The binder covers a compact patch on a MYB DNA-binding domain-containing protein from Onygenales. At its centre is a helix that exposes glycine, threonine, glutamine, valine and cysteine, while arginines and lysines on that helix and the nearby loops surround it with positive charge. The binder, an 81-residue minibinder, meets this surface with its first and third helices. All structures and binding changes described here are computed predictions, unconfirmed by measurement.

Target sequence: MPDPAPRPRGPKLKFTPEEDSLLVELKENKNLTWKQIADFFPGRTSGTLQVRYCTKLKAKATVWTDEAVQRLRNAIQDYENDRWRVIATKVGSGFSPAACREKAAEL

Starting binder: STPEEDIMSVLEINGQVVFEMIQRMRNRRKRRRLRKILRAIRRFARRVRRIAKMEDPAEALEQLFDDMEETAYELDDVVFD

This is the structural model for those sequences.
């Protein structure tokens, strides 16, 4: 009688928190290739690991509630209202936002 | 890169990998399953393009991601059977 394979952790099983943590560490901290990462997950293809990482782990899945969308709109507006101050900071000393805006219009 | 570009890259790479598996697969039942998986991957790519145009994509993305994981589990089952 063959030994029960350690395959129960592979196909058709959801990822455990331990697997998620290992996957994030290998990808983000060790910068391994997907081929190298697959060696740490018997029974999972590199494709499954890519999907899990990109869809659920690579930054918390973004939940765009109405409130979050409104915060994004406000941030975009605030950035646009402050655009020339930011540009002047990048240009450096002696150049006001207004001066940068006026000169940019001549370019 | 955008989330759409990241997901499209994953789907393109996995589509090519599955296509190549089909060319080499001698088992007829497994080859049929792989062709179904490839069609699903291609449908996911079309769904991503639609979702990228939506005003409120969050629920549709969540469903897409769940469906992609299910298809990935099916691929693993074919490969490791």
């Amino acid at each position: 009688m063959p030994d029960p394979a350690p395959r129960p952790r592979g196909p058709k099983l959801k990822f455990t928190p331990e697997e998620d943590s290992l996957l994030v560490e290998l990808k983000e901290n060790k910068n391994l290739t997907w081929k190298q990462i697959a060696d740490f997950f018997p029974g999972r293809t590199s494709g499954t690991l890519q999907v899990r990482y990109c869809t659920k782990l690579k930054a918390k899945a973004t939940v765009w509630t109405d409130e979050a969308v409104q915060r994004l709109r406000n941030a975009i507006q605030d950035y646009e209202n402050d655009r020339w101050r930011v540009i002047a900071t990048k240009v450096g000393s002696g150049f006001s936002p207004a001066a940068c805006r006026e000169k940019a219009a001549e370019l | 890169s955008t989330p759409e570009e990241d997901i499209m890259s994953v789907l393109e790479i996995n589509g090519q990998v599955v296509f190549e598996m089909i060319q080499r697969m001698r088992n007829r039942r497994k080859r049929r399953r792989l062709r179904k998986i490839l069609r699903a991957i291609r449908r996911f790519a079309r769904r991503v393009r639609r979702i990228a145009k939506m005003e409120d994509p969050a629920e549709a993305l969540e469903q897409l991601f769940d469906d992609m994981e299910e298809t990935a589990y099916e691929l693993d089952d074919v490969v490791f059977d």

At the start, binder helix 1 places D6, V10 and N14 against target K58, C54 and Q50, respectively. Helix 3 supplies the larger share of the interface, from F65 beside target T55 to F80 on the target loop spanning G43 to T45. Each round makes one mutation in the incumbent, the best design so far, and only improvements are carried forward.

In round 1, the variant with I to T at position 7 is predicted to bind far less favorably than the incumbent. The isoleucine, on helix 1, only grazes target C54 and T55, yet the threonine variant cannot be placed reliably on the target. So light a contact does not readily explain the size of the loss.

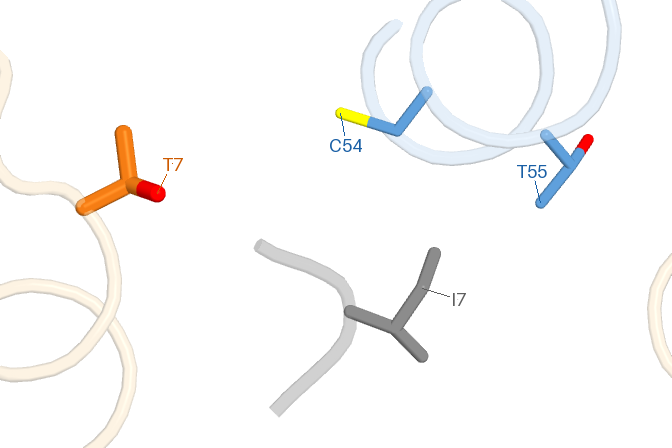
I to T at position 7 near target C54 and T55, with the old side chain gray, the new one orange and target residues blue. These views use one predicted model apiece and draw its polar contacts as dashes; a bond that most other predictions lack is treated as absent in the text.

Round 2 changes F to S at position 80, and the computed outcome is a decline. The phenylalanine lies against target G43, R44 and T45, whereas serine leaves the binding arrangement uncertain. A small polar group probably cannot cover this loop as the ring does.

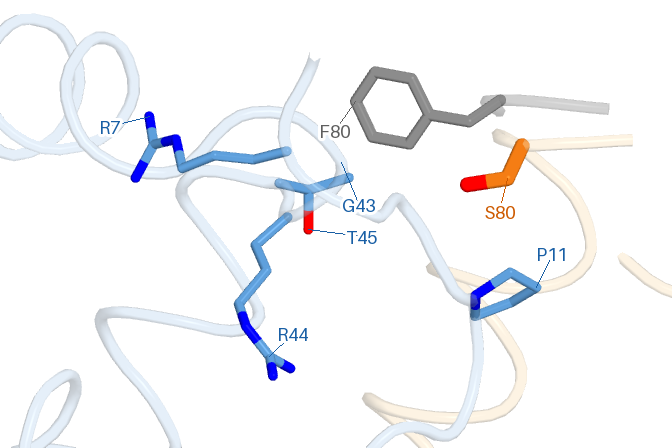
F to S at position 80, with target R7, P11, G43, R44 and T45.

With N to F at position 14 in round 3, the modelled binder greatly underperforms the incumbent. The asparagine, on helix 1, hydrogen bonds to target Q50. A phenyl ring cannot make that bond and needs more room, which may be why no dependable complex emerges.

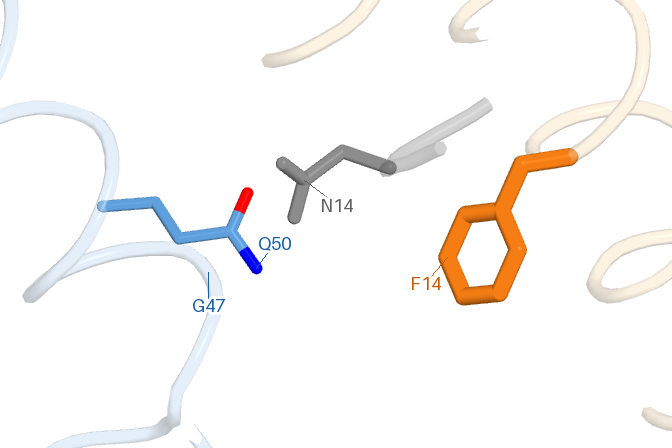
N to F at position 14, with target G47 and Q50.

The round 4 binder, with V to L at position 79, should bind less avidly than the incumbent. Valine rests on target T45 near the end of helix 3, and with leucine the docking is unresolved. Both are hydrophobic, so the preference seems to concern size or branching.

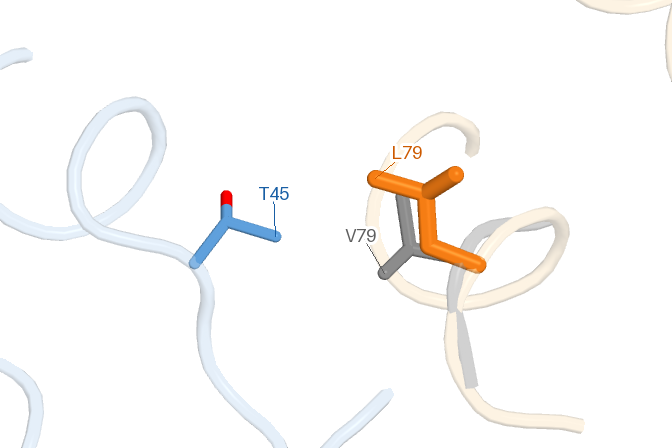
V to L at position 79, with target T45.

Carrying A to S at position 58, the round 5 binder is about unchanged in predicted binding. Neither residue, on helix 3, touches the target consistently. The binder shifts, bringing its V10 against target Q50 and taking its D77 away from target K12, changes that may offset each other. Alanine stays.

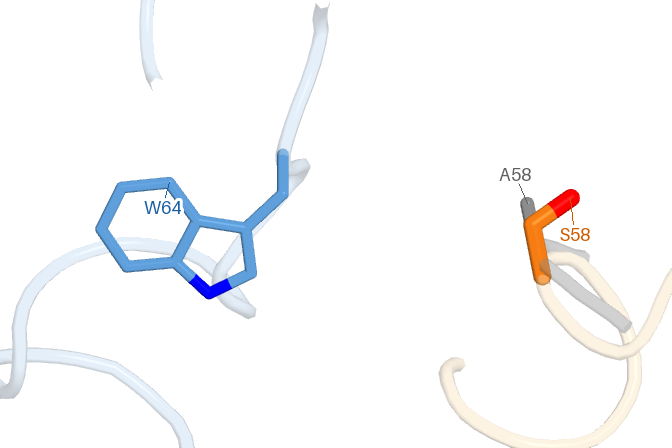
A to S at position 58, with target W64.

With F to K at position 65 in round 6, the binder is expected to bind much less tightly. The phenylalanine contacts target T55, while the lysine variant finds no well-defined position. Its added positive charge, close to target K56, plausibly causes repulsion.

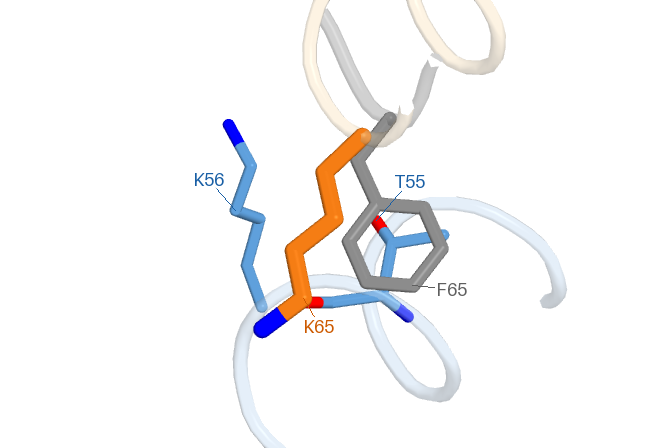
F to K at position 65, with target T55 and K56.

In round 7, the variant with V to H at position 10 binds less favorably in the modelled complex. Valine sits against target C54, and histidine leaves the fit in doubt. A larger, more polar ring appears ill suited to this close approach between helix 1 and the target helix.

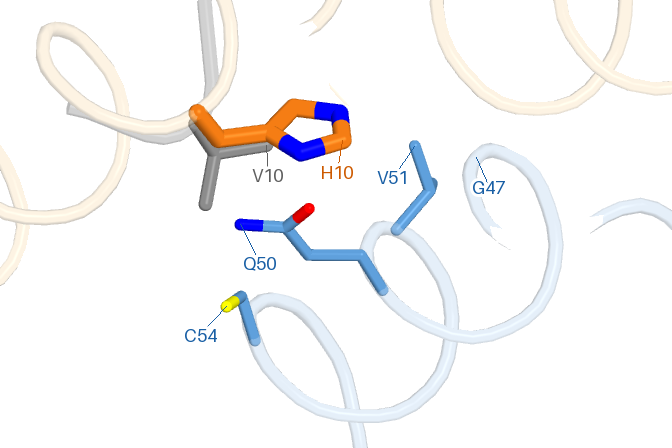
V to H at position 10, with target G47, Q50, V51 and C54.

Round 8 changes F to G at position 65, and the predicted outcome is a large improvement. Where the ring leaned on target T55, glycine only skims T55 and K56. The binder resettles, with its I7 now against target T55 and its V10 against Q50, although its Y73 loses target K12. Removing the side chain probably lets helix 1 seat better, without the length and charge that lysine brought. This variant becomes the incumbent.

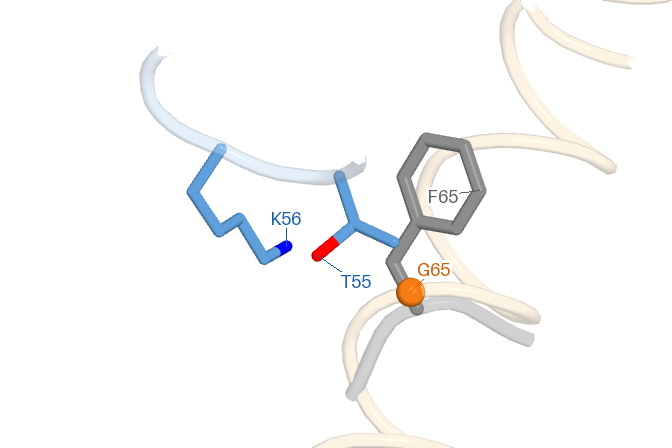
F to G at position 65, with target T55 and K56.

With F to I at position 80 in round 9, the binder is predicted to fall far short of the incumbent. The ring's contact with target G43, R44 and T45 gives way to an uncertain complex. Together with the serine result, this suggests that the loop favors a broad, flat side chain and that hydrophobicity alone is insufficient.

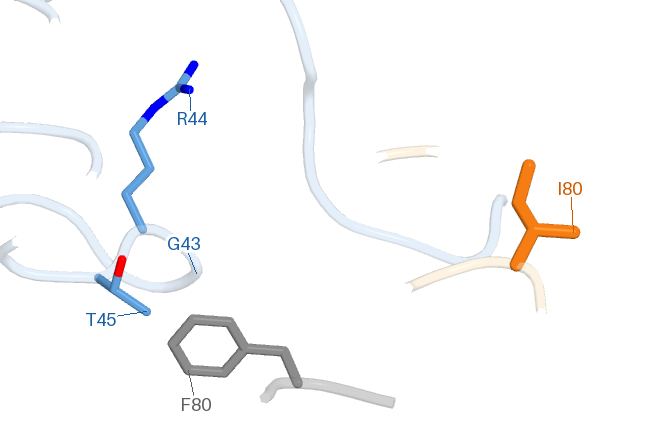
F to I at position 80, with target G43, R44 and T45.

The round 10 binder, with E to W at position 69, is expected to bind far less avidly. The glutamate, on helix 3, forms a salt bridge with target R52. Tryptophan yields no reliable placement, probably because it puts neutral bulk where a negative charge complemented the target.

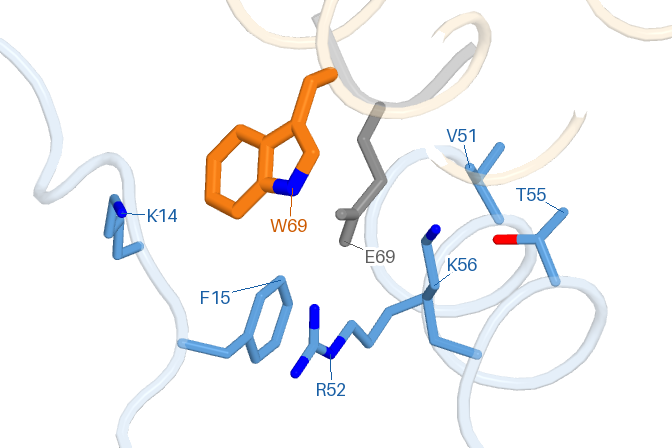
E to W at position 69, with target residues including F15, R52 and K56.

Carrying M to V at position 68, the round 11 binder is severely impaired in computed binding. Methionine reaches from helix 3 to target V51 and T55, but valine reaches only V51. New packing of binder D6 with target K58, and of binder V10 with target V51, does not compensate. The longer, flexible chain seems to fill this space better, and valine is also less suited to a helix.

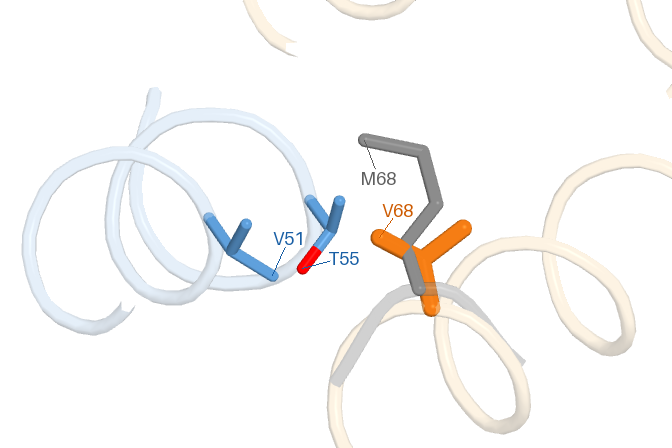
M to V at position 68, with target V51 and T55.

With D to A at position 66 in round 12, the binder is expected to bind much less tightly. Aspartate makes a salt bridge to target K56, whereas alanine has no lasting contact. The binder also moves, parting its M68 from target T55, so the charge pair may help hold helix 3 in position.

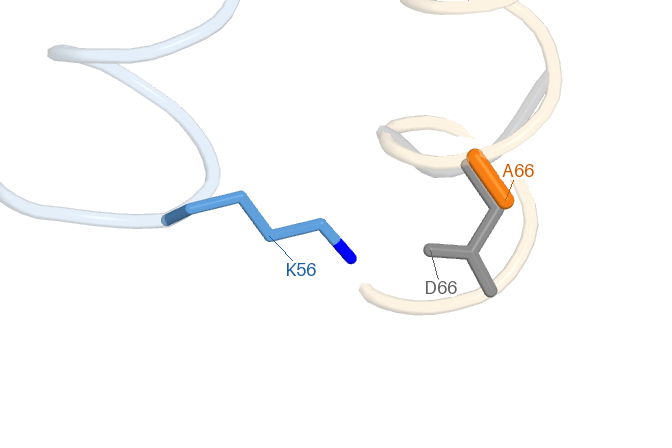
D to A at position 66, with target K56.

In round 13, the variant with E to R at position 69 is modelled to bind far less favorably. Arginine cannot reproduce the salt bridge to target R52, and the variant has no convincing docked arrangement. Reversing the charge likely turns attraction into repulsion.

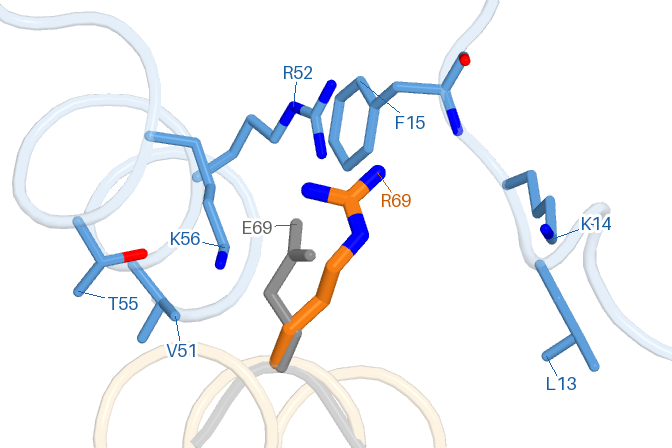
E to R at position 69, with target residues including K14, R52 and K56.

Round 14 changes Y to F at position 73, and the computed outcome is an improvement. Both rings extend from helix 3 to target L13, F15 and T48, so the contacts do not explain the gain. Possibly the tyrosine hydroxyl is costly to bury in this largely nonpolar spot. Phenylalanine joins G65 in the incumbent.

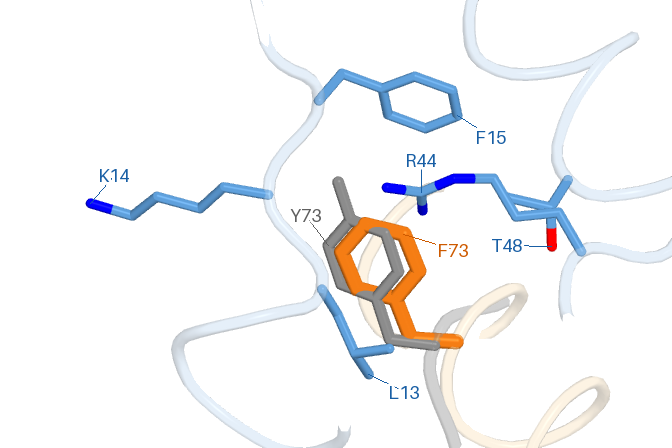
Y to F at position 73, with target residues including L13, F15 and T48.

With D to I at position 6 in round 15, the binder is predicted to underperform the incumbent by a wide margin. The aspartate pairs with target K58 in a salt bridge, which isoleucine cannot form. The variant's placement becomes uncertain, suggesting that this charge helps anchor helix 1.

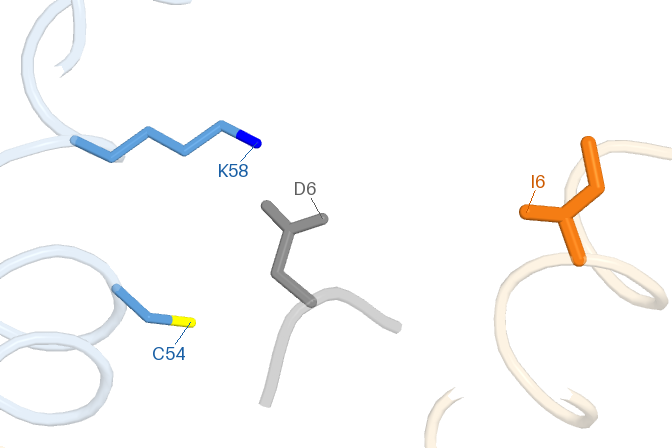
D to I at position 6, with target C54 and K58.

The round 16 binder, with A to F at position 72, is expected to bind more avidly. Alanine, on helix 3, touches target T48 and makes a backbone hydrogen bond with it. Phenylalanine keeps those interactions and extends over target G47 and V51. Because G47 has no side chain, it probably leaves a shallow space for the ring to fill. The mutation is carried forward.

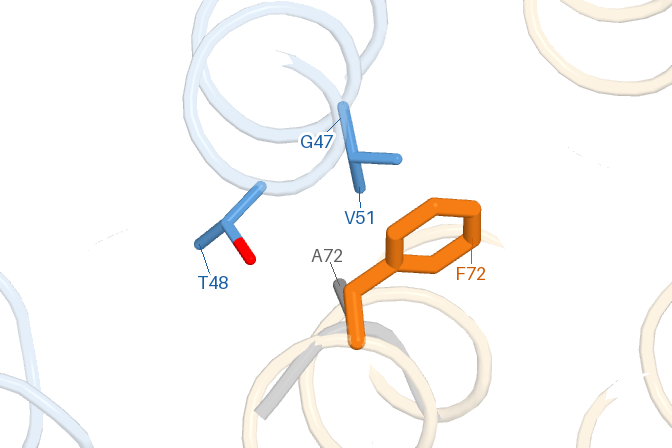
A to F at position 72, with target G47, T48 and V51.

Carrying E to W at position 69, now alongside its F72 and F73, the round 17 binder is greatly impaired in predicted binding. This time the tryptophan settles against target F15 and R52, but the salt bridge is gone and binder M68 loses target T55. Aromatic contact appears to be a poor substitute for the charge pair.

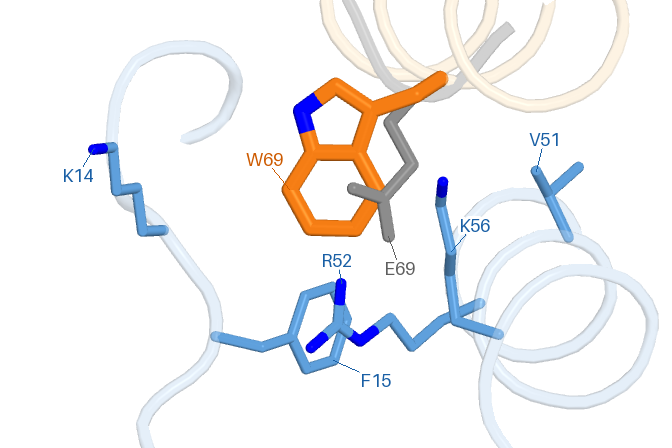
E to W at position 69, with target K14, F15, V51, R52 and K56.

With D to E at position 77 in round 18, the binder is expected to bind about as tightly as the incumbent. Neither acid holds a steady contact with the target from this part of helix 3, and the charge is preserved, which probably explains the tolerance. Aspartate is retained.

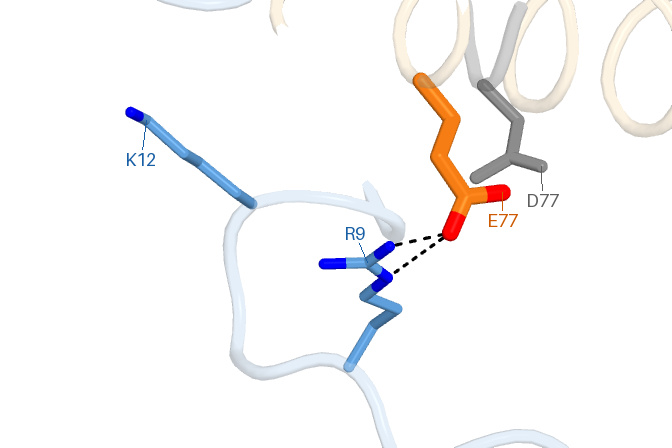
D to E at position 77, with target R9 and K12.

The best design overall is the incumbent from round 16, which combines F to G at position 65, A to F at position 72 and Y to F at position 73. It is predicted to bind far better than the starting binder, and its interface is modelled with confidence.

Final binder: STPEEDIMSVLEINGQVVFEMIQRMRNRRKRRRLRKILRAIRRFARRVRRIAKMEDPAEALEQLGDDMEETFFELDDVVFD

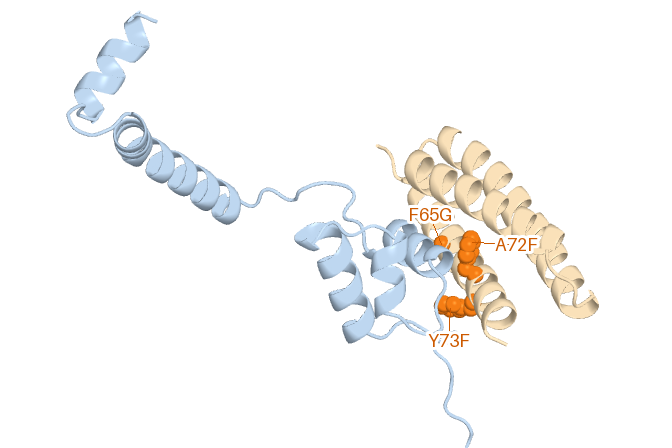
The final complex, with the target pale blue, the binder pale orange and the side chains that differ from the start as orange spheres.

The predictions favor a binder that covers the target's helix with closely fitted nonpolar groups and meets the surrounding positive charges with acids. Binder D6, D66 and E69 pair with target K58, K56 and R52, respectively. On helix 1, the preferred residues are aliphatic I7 and V10 and the hydrogen-bonding N14. On helix 3, they are glycine at 65, a long, flexible methionine at 68, a compact valine at 79, and phenyl rings at 72, 73 and 80. Binder D76 hydrogen bonds to target T45 and T48, although no round tests its importance.

The same predictions argue against removing or reversing the paired acids, adding positive charge near target K56, shortening binder M68, replacing the ring at 80, making position 7 polar, or enlarging positions 10, 14 and 79. Bulk is favored where the target appears to leave room, as at binder position 72, and is best removed where it seems to hinder seating, as at position 65.